Designing a minibinder against dTDP-4-dehydrorhamnose 3,5-epimerase

The target is bacterial dTDP-4-dehydrorhamnose 3,5-epimerase: MRFHQDDRGVRYCDIFPEIGKGDINVTIVYPGTIAAWHRHQKQDDYQIVVKGALKIGVCDKPKSEGGTVRWYFSSERSAKDGPIHIPAGMWHGSYNFTNEPAVLIYHITNKWDGTDEERMSIEDMGFDWRREMK

The starting binder is: SEYVKLIFRFNLNGDASKEQQQRIVEILAPLMEDLADNAPEPKKAVVVTVTLNPKDSPEETEKKMMKALDEALKKLKKQ

The two are predicted to dock like this:
């Protein structure tokens, strides 16, 4: 995956590895919002932040069940490292810890049909989004 | 339980080429950045779905995306 900057701004080339499948979605995550936790059984997500910054969490199961979380910090400055891959079945979400809106673009590998989403509350999943990430 | 956000879904009609994927992102990113800077934060989730044809010209693609933006703004005003 490549990013290209020229006199028109930043260009995104070869961003998503599974060309020709699914849908491209865009969301704006507003300051202070924690949008978590959800998972999809039949789709992978490839997520990239093109404006602002987000903390993105990916985990297999609740902390009380022995789950572990991987934290990512994603921003327009880190976009050159490629999208964050979230495999089907993994719980995930995002947190805008900044004071400005963030723009998240994500490719899902199946067409969205409105039914393939499970949700779990932040409390039940058991991980602290506001704790310093290391 | 629902977090507040604004979602655009761009359904690809057929297989997307590398060039089409790049074109969609190049057109979409600055429009979404402008929307993020200028539109009010939604009180409830707003979802707008747009179907894009791989054979659409850059101008037709932009028109469809601008129509989706207008639809999102109308939904925001109803909140």
């Amino acid at each position: 995956m490549r990013f290209h900057q020229d006199d028109r701004g930043v260009r995104y080339c070869d961003i998503f590895p599974e060309i020709g499948k699914g849908d491209i979605n865009v969301t704006i995550v507003y300051p202070g919002t924690i949008a978590a936790w959800h998972r999809h059984q039949k789709q992978d997500d490839y997520q990239i932040v093109v404006k602002g910054a987000l903390k993105i969490g990916v985990c297999d199961k609740p902390k009380s069940e022995g789950g572990t979380v991987r934290w990512y910090f994603s921003s327009e400055r880190s976009a050159k490292d490629g999208p964050i891959h979230i495999p089907a079945g993994m719980w995930h979400g995002s947190y805008n810890f900044t004071n400005e809106p963030a723009v998240l673009i994500y490719h899902i590998t199946n067409k969205w049909d409105g039914t393939d989403e499970e949700r779990m509350s932040i409390e039940d999943m058991g991980f602290d989004w506001r704790r310093e990430m290391k | 339980s629902e977090y507040v956000k604004l979602i655009f879904r761009f359904n690809l009609n057929g297989d997307a080429s590398k060039e089409q994927q790049q074109r969609i992102v190049e057109i979409l990113a600055p429009l979404m950045e402008d929307l993020a800077d200028n539109a009010p934060e939604p009180k409830k989730a707003v979802v707008v779905t747009v179907t894009l044809n791989p054979k659409d010209s850059p101008e037709e693609t932009e028109k469809k995306m601008m129509k989706a933006l207008d639809e999102a703004l109308k939904k925001l005003k109803k909140q």

All structures and binding effects here come from computation, not measurement.

What happens when the starting binder takes R to E at position 9 and E to A at position 41? Computed binding goes down sharply. Originally, R9 rests against the target's N25 and W112, and E41 against its Y30. The mutated binder cannot be placed reliably, so its contacts are unknown and neither mutation can be singled out. The starting binder remains the template, the best design so far.

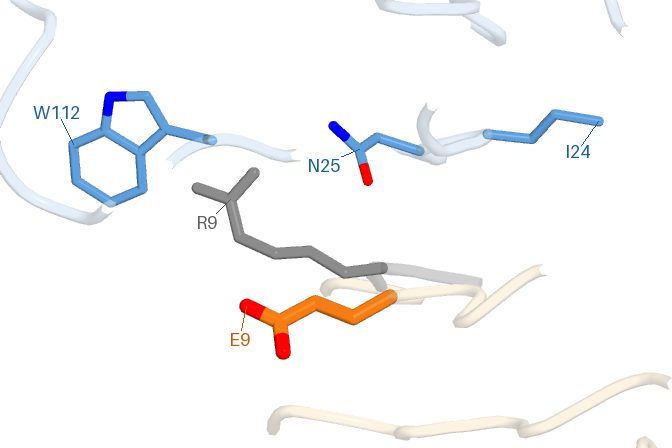
R to E at position 9 near target I24, N25 and W112, with the old side chain gray, the new one orange and target residues blue. In every panel, a dashed line is a polar contact in that particular model; only those that persist from model to model count as bonds in the text.

What about Q to R at position 21 with E to M at position 41? Predicted affinity rises greatly. Q21 only grazes the target, whereas R21 lies along the target loop from I19 to K21 and hydrogen-bonds to the backbone of I19 and G22. Arginine's reach and hydrogen-bond donors plausibly suit this loop, while M41 offers target Y30 a greasier partner. The binder also shifts, so the credit cannot be divided. This design becomes the template.

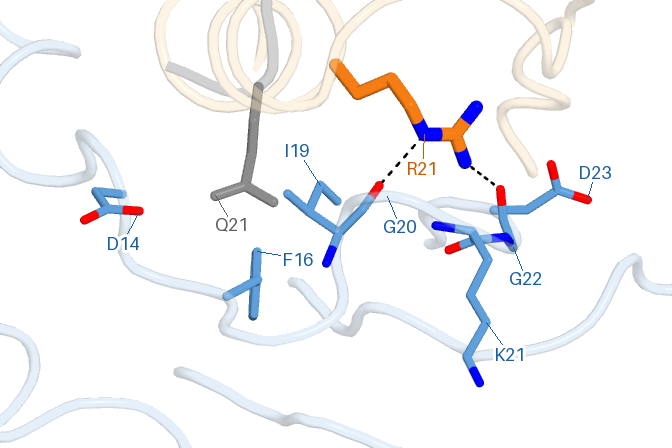
Q to R at position 21, beside target I19, G20, K21 and G22.

How do K to L at position 18 and L to I at position 35 fare? The predicted effect is strongly negative. L18 still touches target I19, but I35 loses the leucine's contact with target M1 and hardly reaches I28. Isoleucine branches closer to the backbone and may fit less well here, though either mutation could be responsible.

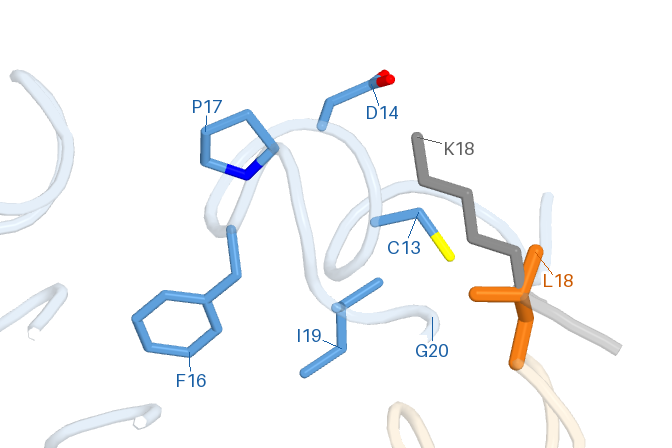
K to L at position 18, near target F16, I19 and G20.

Next, what comes of L to R at position 12 and P to E at position 30? Predicted affinity falls. Position 12 keeps its backbone hydrogen bond to target K111 but loses the one to D23. P30 sits against target R8 and G9, while E30 touches F3 and brings a negative charge near D6. That repulsion may contribute.

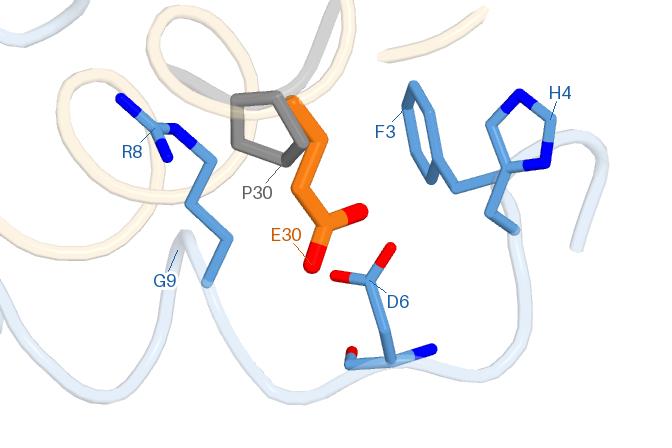
P to E at position 30, near target F3, D6, R8 and G9.

Can the binder's first strand take L to M at position 6 and F to I at position 8? Computed binding drops a long way. Both positions keep their backbone pairing, with target I28 and V26 respectively, and M6 still leans on I28. Binder F10 loses touch with V26 and Q22 with D14, but these small changes hardly explain so large a fall.

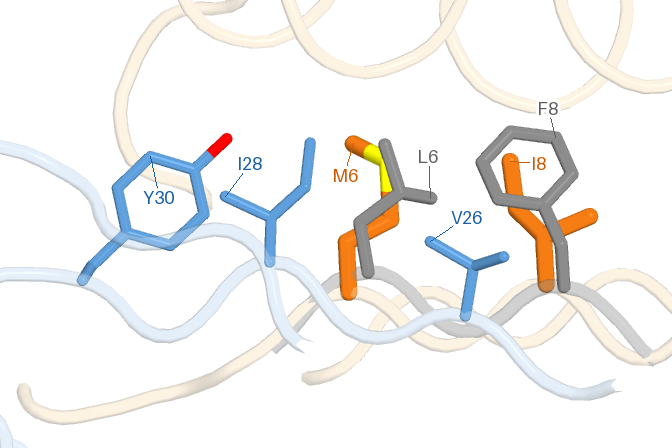
L to M at position 6 and F to I at position 8, opposite target V26, I28 and Y30.

What does Q to I at position 22 do alone? Its predicted effect is negative. Like the glutamine, isoleucine touches target D14 and I19, but farther along the helix, binder E26 and P30 lose contact with the target around G9. A bulky, branched, nonpolar residue may seat this helix less comfortably.

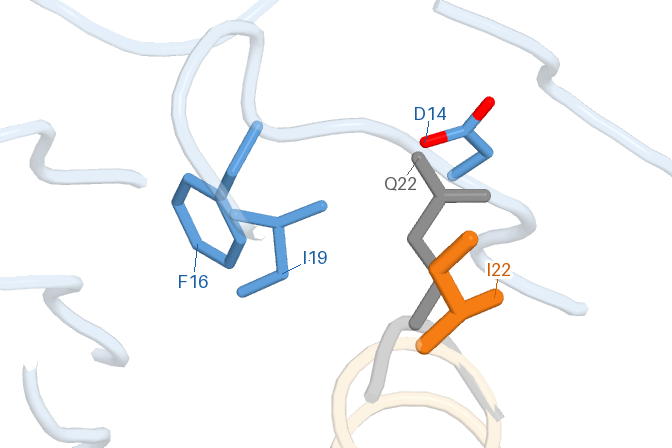
Q to I at position 22, beside target D14, F16 and I19.

And M to E at position 66, in the second helix? Computed binding goes up. M66 touches target M1, while E66 has no lasting partner. Elsewhere, binder L28 gains contact with target I24 and E33 with V50, though P40 loses a hydrogen bond to Y30. The benefit therefore looks indirect. This is the new template.

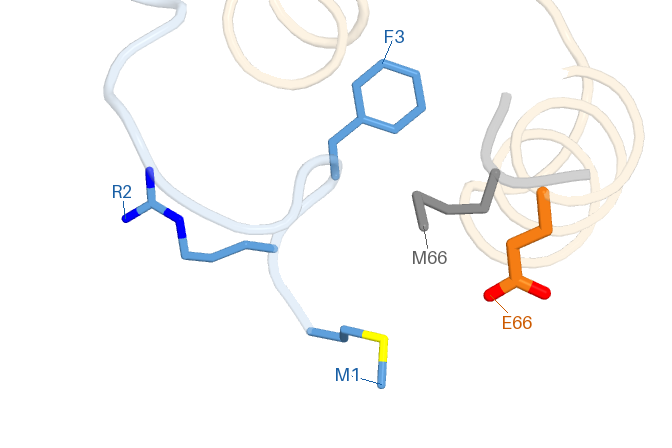
M to E at position 66, near target M1, R2 and F3.

What follows from V to S at position 4 and M to Q at position 41? Predicted affinity falls steeply. V4 rests on target Y30 and makes backbone hydrogen bonds to Y30 and T33, but S4 scarcely touches either. Q41 still meets Y30. Both mutations put polar groups beside this aromatic ring, and the loosened grip at position 4 is a plausible part of the cost.

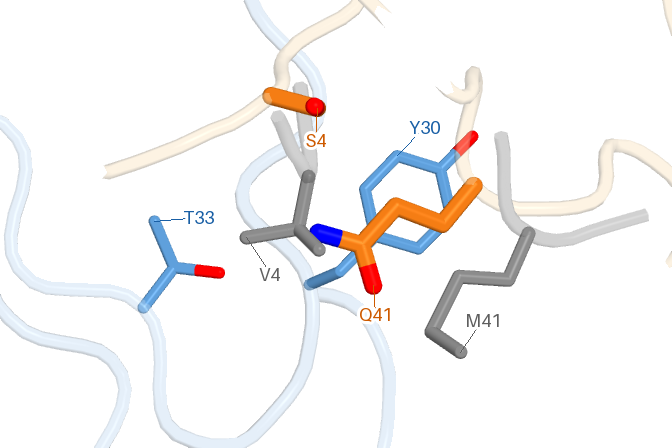
V to S at position 4 and M to Q at position 41, around target Y30 and T33.

How does the binder respond to N to Y at position 13? Computed binding goes down. The loop residue N13 hydrogen-bonds to target K111, whereas tyrosine finds no stable contact. The larger ring apparently offers nothing to replace the small amide's bond.

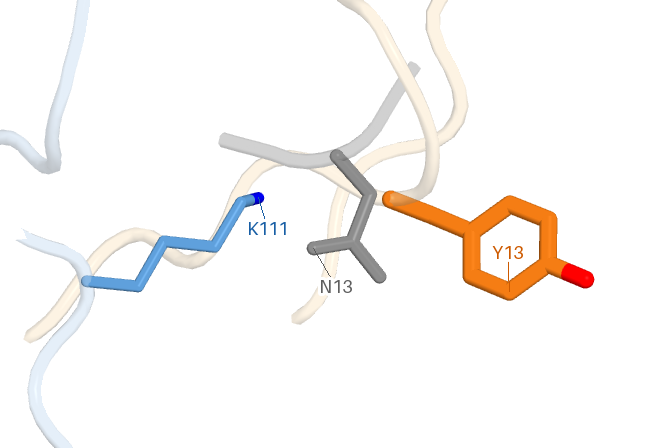
N to Y at position 13, near target K111.

What about P to A at position 42? The predicted effect is large and negative. Both residues touch target Y30, yet distant hydrogen bonds go, including binder N13 to target K111 and binder R21 to target I19. Proline restricts its backbone and stacks well on aromatic rings, so it may hold this loop in a way alanine cannot.

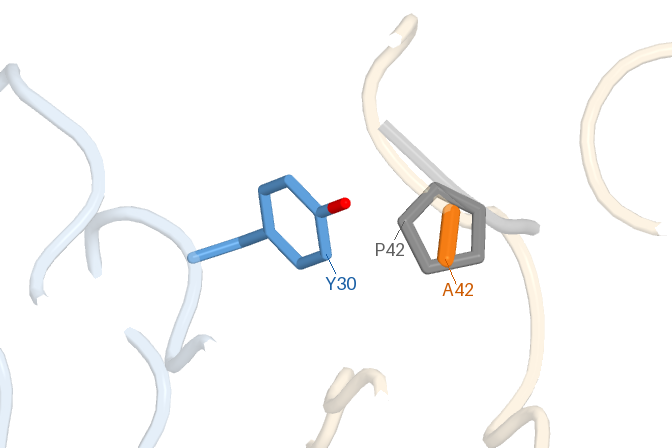
P to A at position 42, beside target Y30.

What if two charges are reversed, K to E at position 5 and D to K at position 37? Predicted affinity falls. E5 keeps the lysine's contact with target A35 and hydrogen-bonds to T27, where K5 simply packs. D37, however, forms a salt bridge with target K51, and K37 has no persistent contact. Losing that charge pair is a likely cost, though the mutations are not separated.

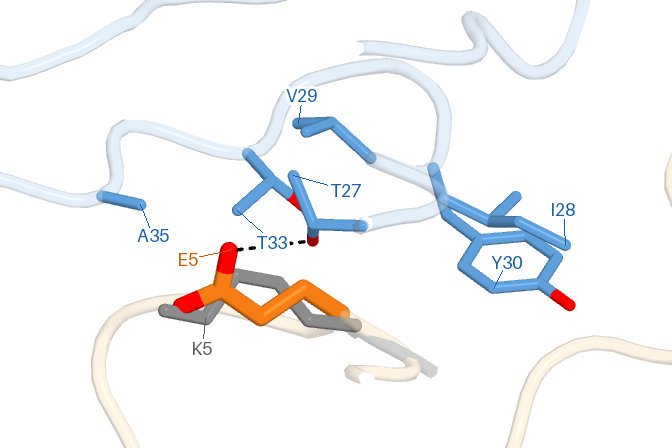
K to E at position 5, near target T27 and A35.

Where do R to T at position 9 and L to G at position 12 lead? Computed binding goes down. T9 trades the arginine's contact with target W112 for a hydrogen bond to D23, and G12 loses the leucine's backbone bonds to D23 and K111. The binder shifts, with V4 pairing to target I28 instead of Y30. Flexible glycine may let the strand slip.

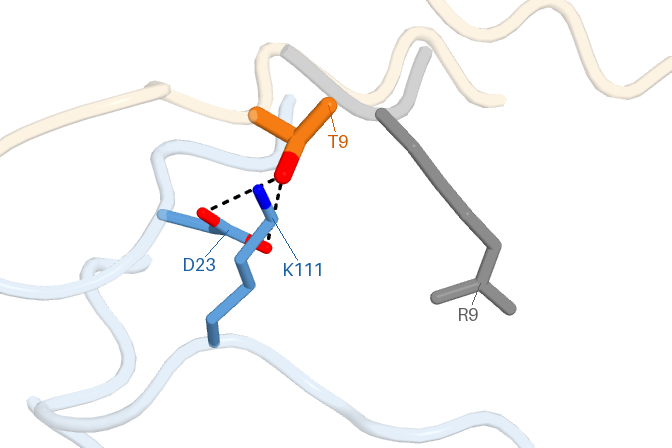
R to T at position 9, near target D23 and K111, with the old binder overlaid on the new pose.

How about V to R at position 4 with R to H at position 9? Predicted affinity rises. R4 preserves the backbone bonds to target Y30 and T33 and now lies against T33, while binder L6 picks up contact with Y30. H9 retains W112 and also packs against and hydrogen-bonds to target N25. A polar ring seems well matched to an amide and an aromatic neighbor, but the gain belongs to the pair. The template now carries both.

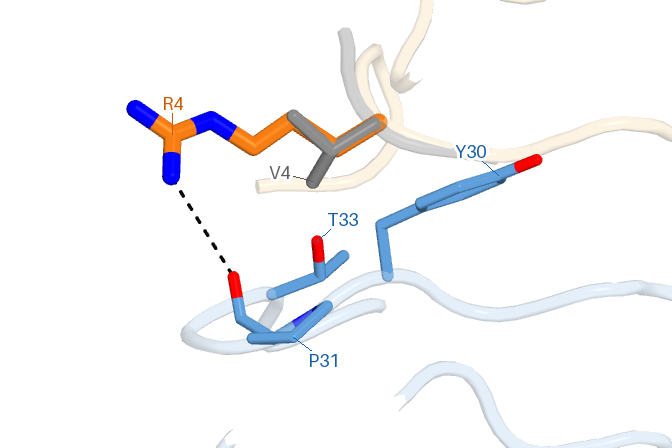
V to R at position 4, beside target Y30, P31 and T33.

What is the effect of R to T at position 4 and P to I at position 42? Computed binding goes down markedly. T4 keeps the backbone bonds but no longer packs on target T33, and I42 only brushes Y30. The earlier alanine result suggests that losing the proline could account for much of this.

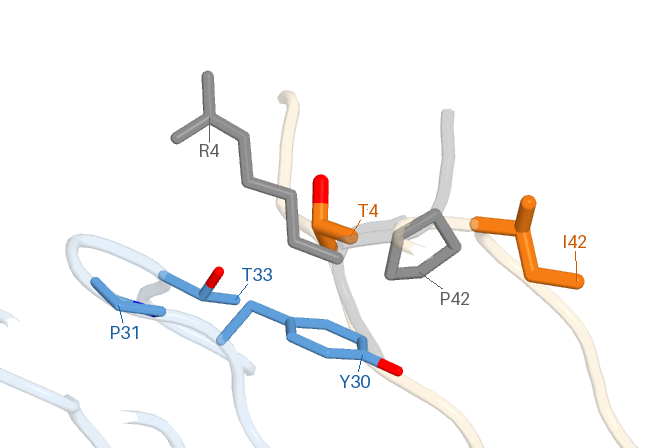
R to T at position 4 and P to I at position 42, near target Y30, P31 and T33.

What about R to K at position 4 and L to I at position 28? Predicted affinity is essentially unchanged, and the template stays. K4 holds the same backbone bonds without resting on target T33, and I28 has only a faint touch where the leucine presses on target V26. Binder Y3 gains contacts with target I34 and A36, which may compensate.

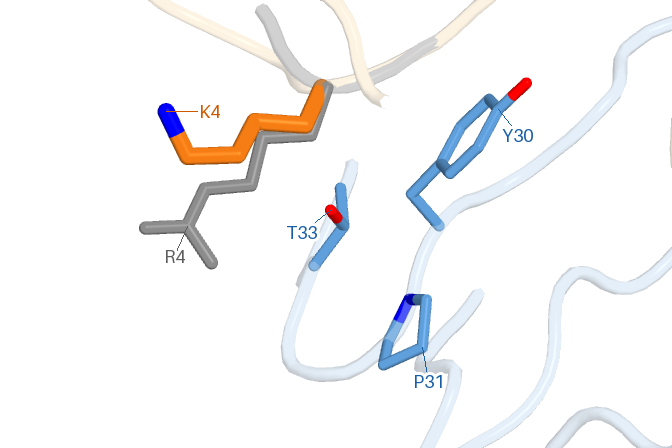
R to K at position 4, near target Y30, P31 and T33.

How do L to K at position 6 and P to T at position 42 turn out? The predicted effect is heavily negative. L6 pairs with the backbone of target I28 and covers I28 and Y30. K6 abandons these for T27 and a hydrogen bond to Y106, while T42 leaves Y30. Both mutations strip nonpolar cover from the same patch, a likely reason for the loss.

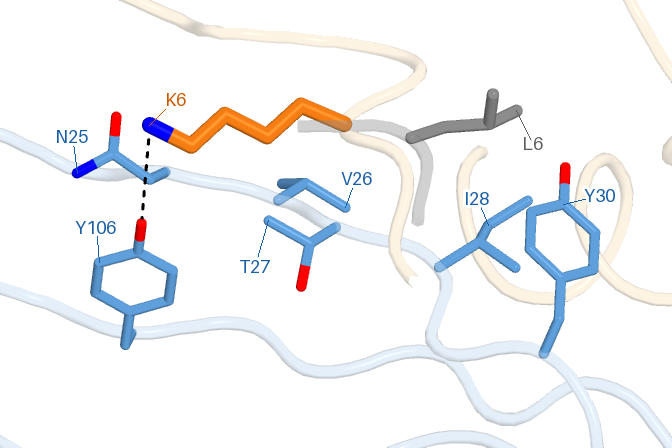
L to K at position 6, among target T27, I28, Y30 and Y106.

What happens with R to M at position 4 and N to R at position 11? Predicted affinity falls. M4 reproduces the arginine's contacts, and R11 keeps target D23 while adding a hydrogen bond to the W112 backbone. Binder L6 loses target Y30 and R21 loses a bond to target K21, but the contacts give no clear explanation.

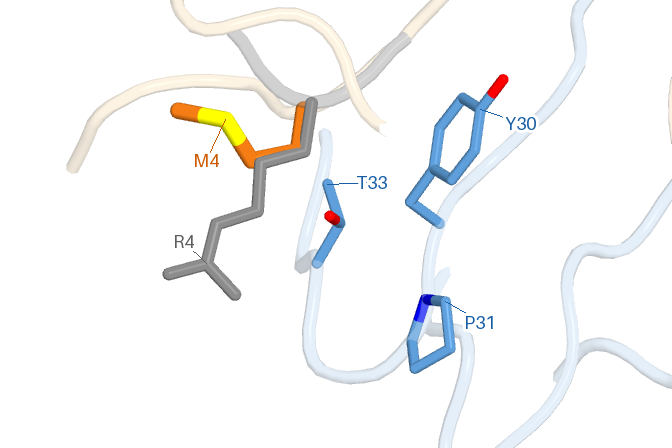
R to M at position 4, beside target Y30, P31 and T33.

What does Q to T at position 22 change? Computed binding holds about level, so the glutamine stays. Threonine touches target Y12 instead of D14, and binder V25 gains contact with target I105. Threonine is branched like the isoleucine tried earlier, so its smaller size or its polarity may be why it is tolerated.

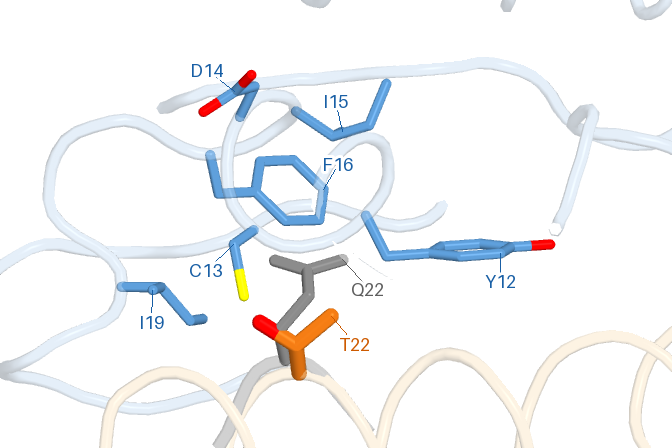
Q to T at position 22, near target Y12 and D14.

And I to M at position 7 with L to I at position 28? The predicted effect is roughly neutral, leaving the template as it is. M7 reaches target T27, which the isoleucine only skims, while binder I28 again draws back from target V26. These modest changes may offset each other.

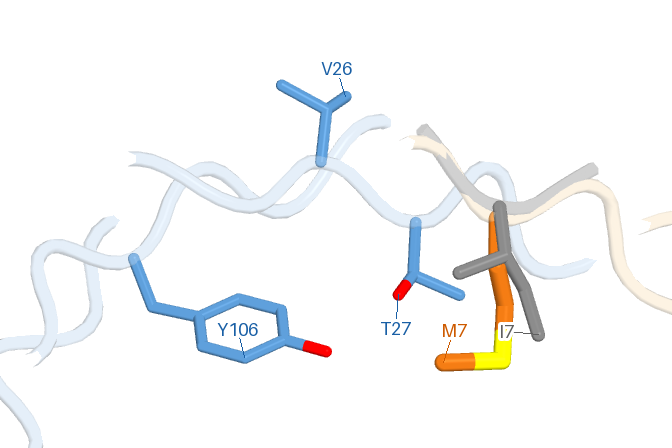
I to M at position 7, near target V26, T27 and Y106.

The best design overall, with far higher predicted affinity than the start, carries V to R at position 4, R to H at position 9, Q to R at position 21, E to M at position 41 and M to E at position 66.

Its sequence is: SEYRKLIFHFNLNGDASKEQRQRIVEILAPLMEDLADNAPMPKKAVVVTVTLNPKDSPEETEKKMEKALDEALKKLKKQ

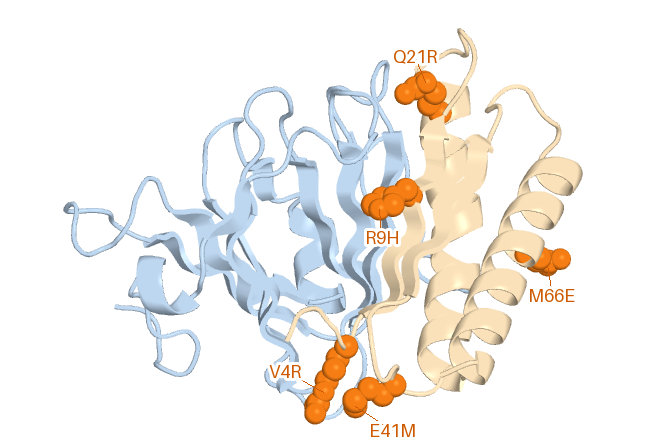
The final complex, with the target pale blue, the binder pale orange and the mutated side chains as orange spheres.

The predictions favor a binder that lays a strand alongside the target's own, with binder positions 4, 6, 8 and 10 pairing to target Y30, I28, V26 and I24. They favor keeping L6 and F8, with a long side chain such as arginine or lysine at position 4 and histidine at position 9 against target N25 and W112. Around target Y30, they favor methionine at 41 and, most clearly, proline at 42.

On the first helix, the favored arrangement has R21 reaching the backbone of the target's I19 to G22 loop, glutamine or threonine at 22, L35 on target I28 and an acid at 37 facing target K51. Away from the interface, glutamate is preferred to methionine at 66. The predictions argue against replacing P42, or placing tyrosine at 13 or isoleucine at 22. Less certainly, since these came in pairs, they discourage polar replacements around target I28 and Y30, glycine at 12, an acid at 30 and a positive charge at 37.